Mutations in a minibinder designed against Skt5p

The starting design was a helical minibinder of 72 residues, modelled against Skt5p from Rhizophagus irregularis.

Target sequence: MCNLGNCYRNGISVKKDYNKAFKLFKQSAEGGYSGGIMMLGYCYNNGIGTKIDKQKAFELYQNAANLGDNVAQNNLALMYEKGDGIAKDIDKAIYWYEKSAKQGYELAKNNLSNLQKKINNL

Starting design: MTIEEMLEELKKQLEERYGKEKVEDFIESIEDYEEEEGVEKLAEKVKKKFPEIPEDEIIKFILLFRAAYLLD

The binder's fourth helix lay across a largely hydrophobic face that included target L24, F25 and M39, with its end near target Y18, A21 and I48. Its N-terminus and first helix met target Y42, N70, V71 and Y105 to L107. All structures and binding effects here are model predictions, and experiments might show something different. Every mutation was in the binder, and each round was compared with the parent sequence, the best design up to then.

Round 1 tested K60L, at a helix 4 lysine that formed a salt bridge with target D69 and a hydrogen bond with target N70. Computed binding went down. The complex could not be modelled with confidence, but leucine can make neither polar interaction, which probably explains the loss.

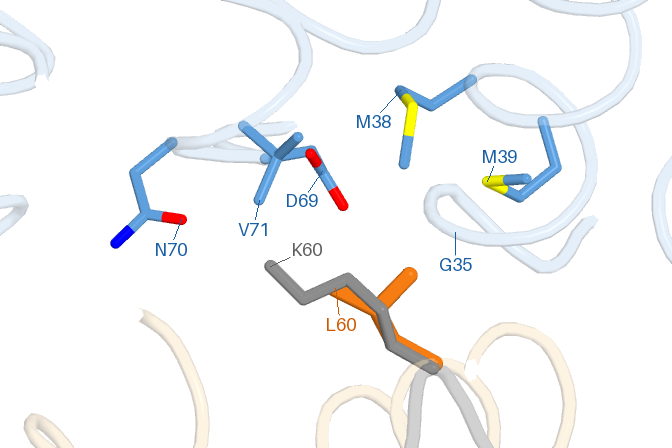
K60L near target G35, D69 and N70, with the old side chain in gray, the new one in orange and target residues in blue. In every panel, a dashed line is a polar contact in that particular model; the text follows the consensus of the predictions, so the two can differ.

Round 2 combined E9I, L63A and Y69I. Binder E9 had touched target Y105 and hydrogen-bonded to the E106 backbone, L63 had rested on target L24, F25 and S28, and Y69 had lain against target L4, C7, Y8 and V14. The set was disfavored by the calculation. No reliable pose emerged, and no single mutation could be blamed.

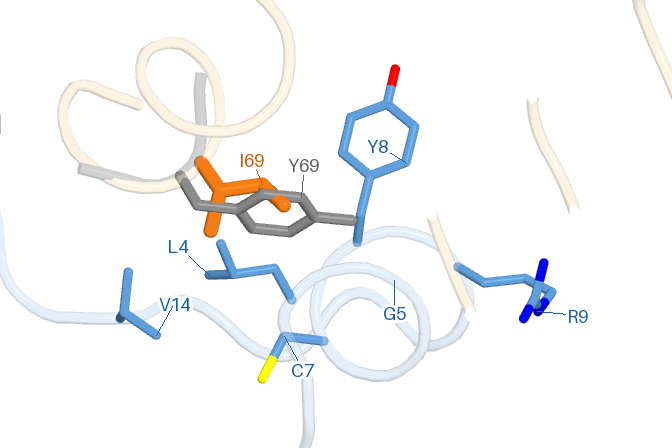
Y69I beside target L4, C7, Y8 and V14.

In round 3, L64F enlarged a helix 4 residue that lay against target M39. It was predicted to be neutral. Phenylalanine reached target M38 as well, but contacts with target K20 and L4 were lost elsewhere, perhaps offsetting the gain. The parent was kept.

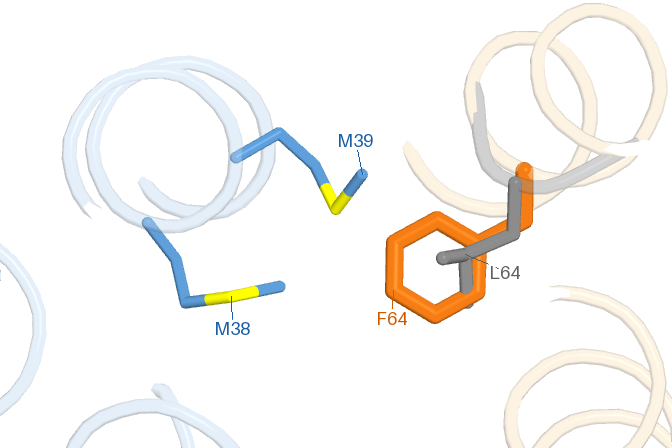
L64F with target M38 and M39.

Round 4 introduced V39I, I59E and A67M. The original residues had, respectively, grazed target L24, leaned on target Y33 and sat against target F25. Computed binding fell, and the binder's placement became uncertain. A charge against the Y33 ring or crowding at F25 could have been responsible, but these were not tested separately.

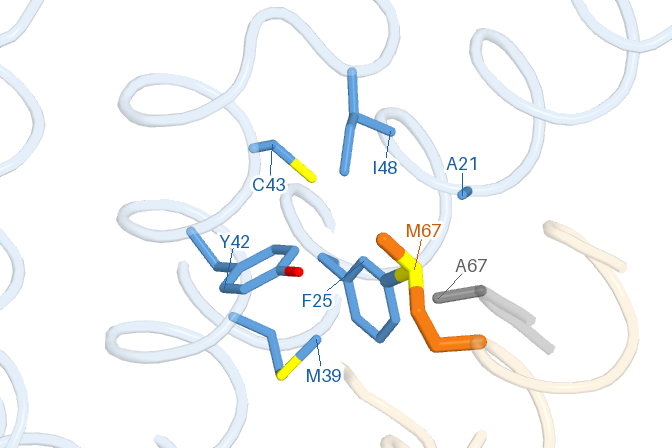
A67M among target A21, F25, M39 and Y42.

E40I, in round 5, replaced a helix 3 glutamate that both touched target Y33 and hydrogen-bonded to it. Computed binding stayed about level, and the mutation was not kept. Isoleucine retained only the packing, suggesting that the hydrogen bond mattered little.

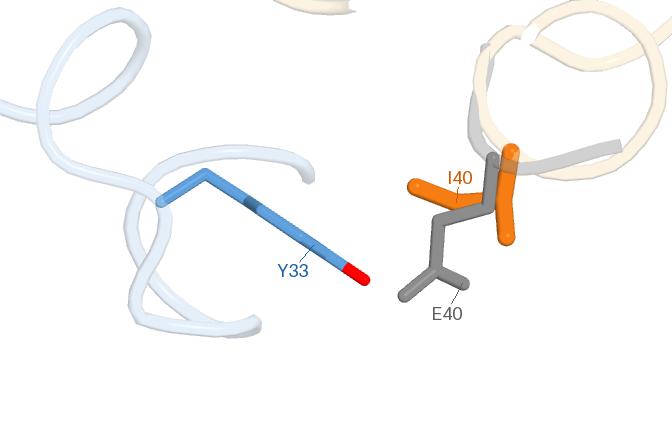
E40I next to target Y33.

Round 6 tried M1Q. The N-terminal methionine had contacted target Y105 and L107 and made a backbone hydrogen bond with target Y42. The calculation favored the mutation, which entered the parent sequence. Glutamine kept the Y42 and L107 contacts and hydrogen-bonded to Y105, the likely source of the gain, although binder E40 lost its hydrogen bond to target Y33.

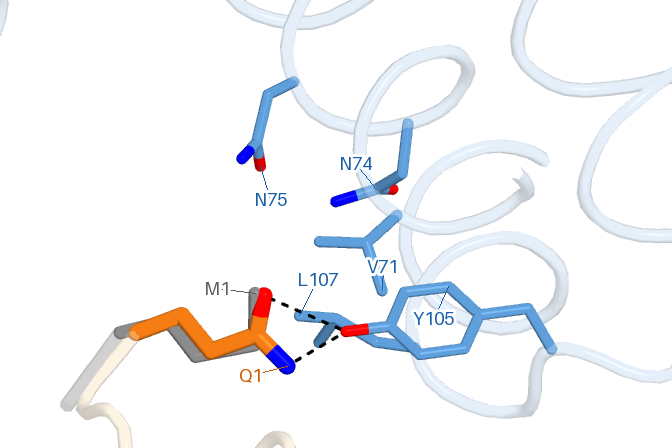
M1Q near target Y105 and L107.

Round 7 made K60R, at the lysine paired with target D69 and N70. This was predicted to be deleterious, and it gave no dependable model of the complex. With leucine also disfavored, the site appeared to need lysine's shape as well as its charge; arginine's broader tip may not have fitted.

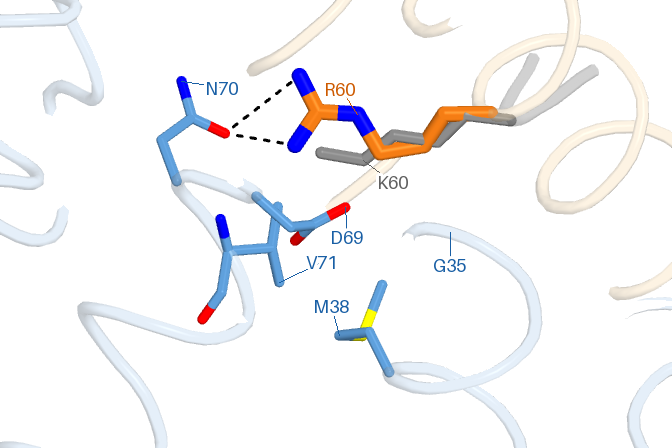
K60R with target G35, D69 and N70.

L63V, in round 8, shortened the leucine resting on target L24, F25 and S28. Computed binding went down. The pose was too uncertain to read contacts from, but valine has less reach and suits a helix less well, and either could have loosened the packing.

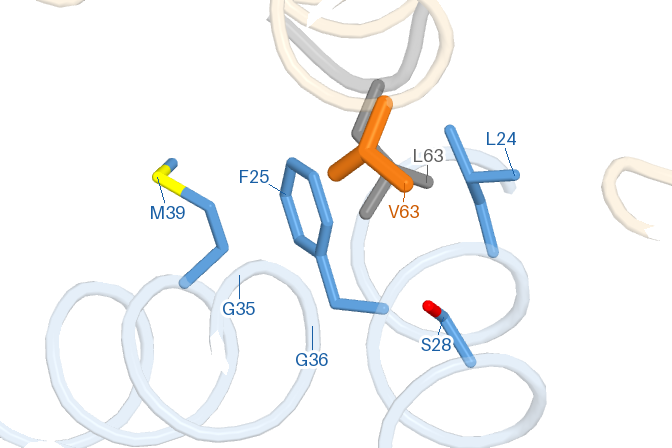
L63V facing target L24, F25 and S28.

Round 9 tested D72W at the C-terminus, where aspartate only brushed target K16. The predicted effect was neutral, and the parent stood. Tryptophan made just glancing contact with target V14 and K16, so its large ring apparently found little to bury itself against.

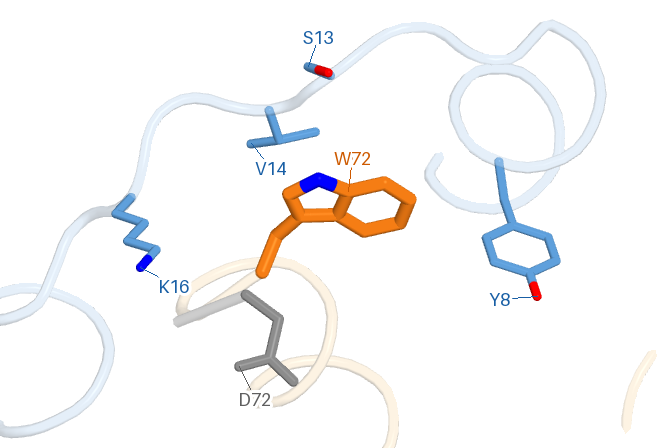
D72W near target V14 and K16.

Round 10 brought together Q1R, I3W and E31L. Binder Q1 had contacted target Y42, Y105 and L107, I3 had touched target M39 and Y42, and E31 had met target G5 and formed a salt bridge with target R9. The combination was disfavored by the calculation.

Arginine lost the Y105 hydrogen bond, and leucine packed on target G5, Y8 and R9, while binder E28 and D32 took over the pairing with R9. Tryptophan spread as far as target Y18, A21 and I48, while binder L71 lost Y18 and A21 and binder L70 lost its backbone hydrogen bond with target D17. The tryptophan may have displaced the end of helix 4, though its effect was not isolated.

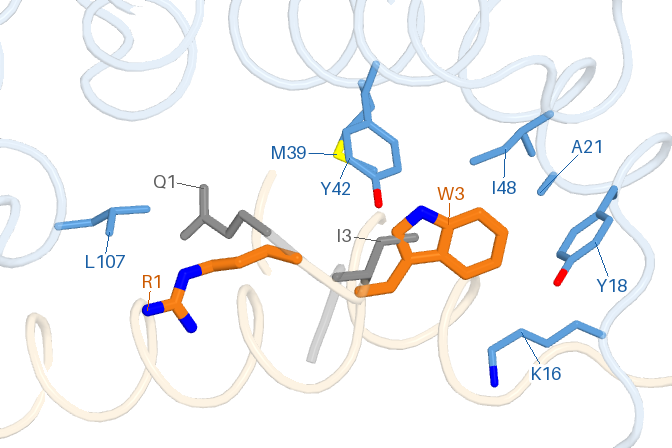
I3W and Q1R with target Y18, A21, Y42, I48 and L107.

In round 11, Y69D replaced a helix 4 tyrosine then touching target L4, Y8 and V14. Computed binding went up, and the mutation was carried forward. Aspartate touched only target L4, so the direct contacts did not explain the gain. Attraction to the nearby target R9 was one possibility.

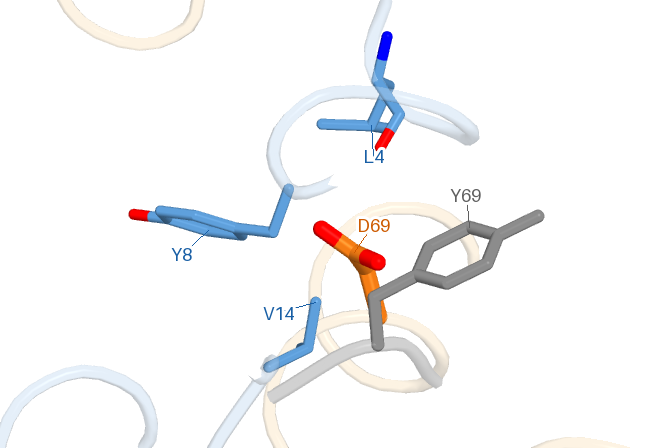
Y69D beside target L4, Y8 and V14.

Round 12 tested L71I, where the end of helix 4 met target Y18, A21 and I48. Computed binding rose sharply, and the mutation joined the parent sequence. Isoleucine kept those partners and added target F25, while binder E4, L7 and E31 gained contacts with target N3, L4 and Y8. Its different branching probably fitted the hydrophobic pocket better and helped seat the whole binder.

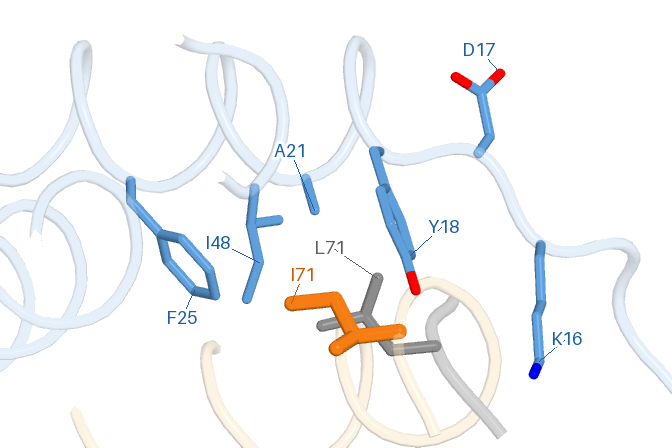
L71I among target Y18, A21, F25 and I48.

E9K, in round 13, reversed the charge of a helix 1 residue that touched target Y105 and hydrogen-bonded to the backbone of target E106. It was predicted to be deleterious. Lysine kept Y105 but lost the hydrogen bond, probably because it cannot accept one from a backbone NH. Elsewhere, binder Q13 gained a bond to the target Q103 backbone, and binder E55 left target Y33.

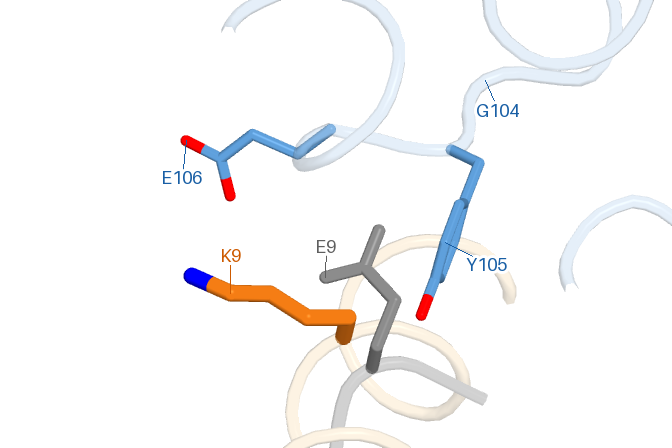
E9K near target Y105 and E106.

Round 14 placed L63N against target L24, F25 and S28, the leucine's partners. The calculation strongly disfavored it. Asparagine hydrogen-bonded to S28 and still touched F25, but it lost L24, and binder I71 came away from F25. Taken with the valine result, this suggested a need for both the reach and the nonpolar surface of leucine.

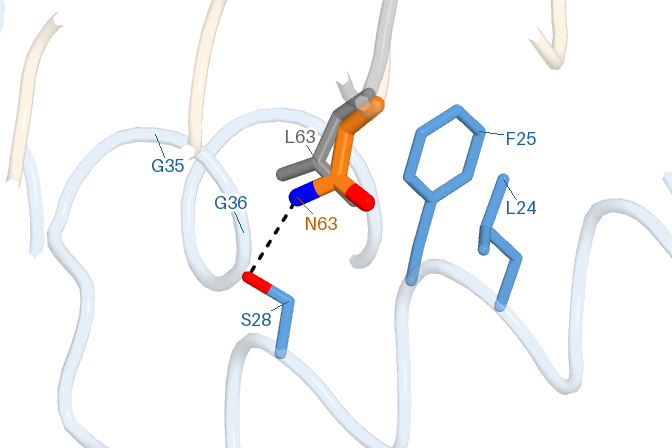
L63N facing target L24, F25 and S28.

Round 15 tried D69Q on the binder's aspartate, which in the current parent touched target V14 and formed a salt bridge with target R9. Computed binding dropped. Glutamine kept only V14, and contacts with target N3 and Y8 were lost elsewhere. Aspartate's advantage over both tyrosine and glutamine pointed to a benefit from negative charge near R9.

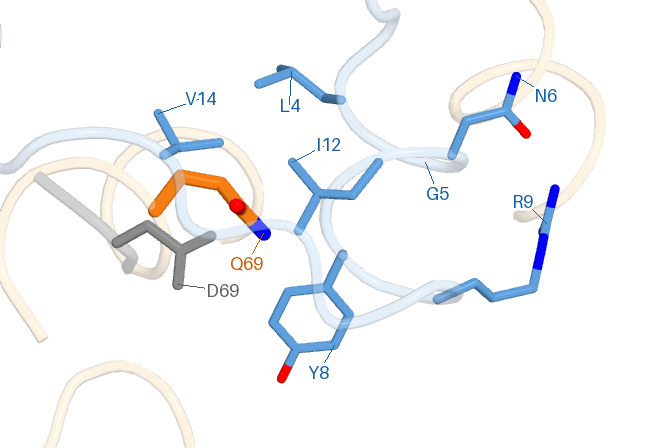
D69Q with target R9 and V14.

Round 16 combined Q13L, F65G and R66E. Binder Q13 had hydrogen-bonded to target N70, F65 had rested on target Y8, and R66 had lightly touched target R9 and L24. The set was predicted to be neutral and was not kept. Leucine moved to target G104, glycine made no lasting contact, and glutamate lay against L24. The original side chains may have been dispensable, or gains and losses may have cancelled.

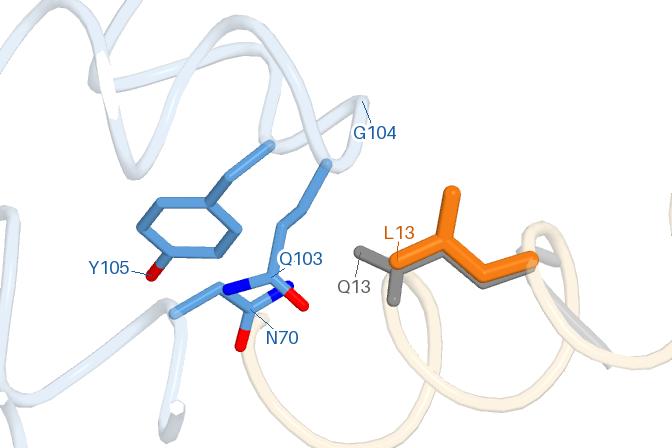
Q13L near target N70, Q103 and G104.

Round 17 introduced I3P, L10H and I59V. Binder I3 had touched target M39 and Y42, L10 had no persistent partner, and I59 had leaned on target Y33. The calculation favored the trio, and all three were carried forward. Proline kept only Y42, histidine remained without a partner, and valine kept Y33. Binder M6 gained target M38, and Q13 bonded to the target Q103 backbone. Helix 1 may have settled more closely, but no one mutation could be credited.

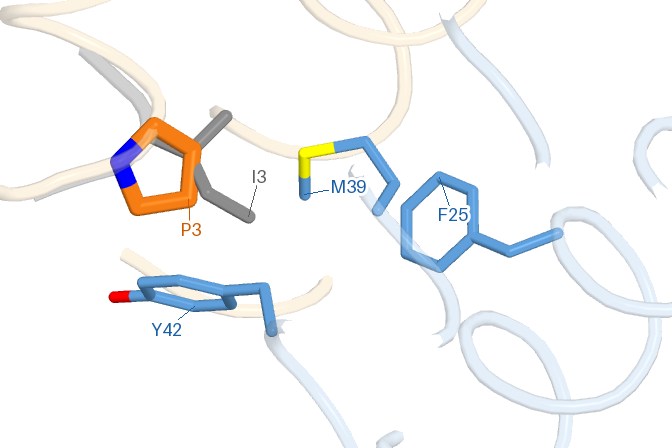
I3P beside target F25, M39 and Y42.

In round 18, F65S replaced a helix 4 phenylalanine that now lay against target R9. Computed binding was essentially unchanged, and the parent was retained. Serine made no stable contact, which, like the earlier glycine, suggested that the ring contributed little.

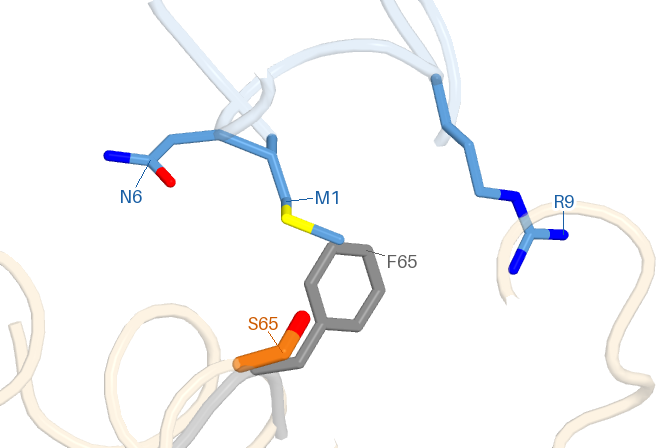
F65S near target M1, N6 and R9.

The best design overall came from round 17 and carried M1Q, I3P, L10H, I59V, Y69D and L71I. Its interface was modelled with confidence, and its computed binding was far above that of the start.

Final design: QTPEEMLEEHKKQLEERYGKEKVEDFIESIEDYEEEEGVEKLAEKVKKKFPEIPEDEIVKFILLFRAADLID

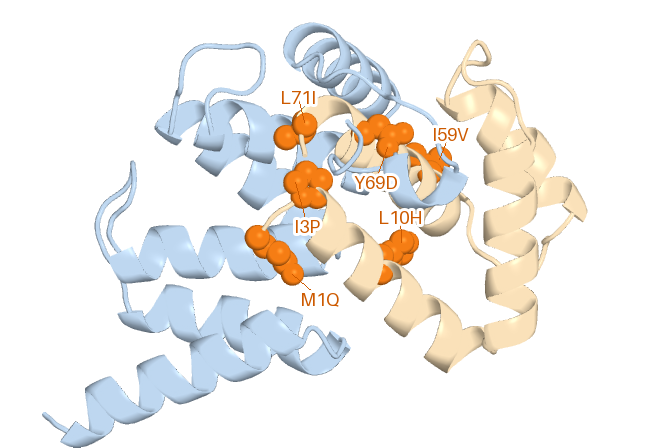
The whole final complex, with the target in pale blue, the binder in pale orange and side chains that differ from the start as orange spheres.

For this target, the predictions favored a closely fitted hydrophobic face on helix 4: leucine at binder position 63 against target L24 and F25, and isoleucine at 71 against target Y18, A21, F25 and I48. Around that face they favored lysine at 60 for target D69 and N70, glutamate at 9 for the target E106 backbone, and glutamine at 1 for target Y105. Aspartate was preferred at binder position 69, although its salt bridge with target R9 was absent from the final model.

Binder positions 40, 64, 65 and 72 tolerated the substitutions tried. The calculations argued against shorter or polar residues at 63, leucine or even arginine at 60, lysine at 9, tyrosine or glutamine at 69 and, less certainly, a bulky residue at 3 that intrudes on the pocket used by the end of helix 4.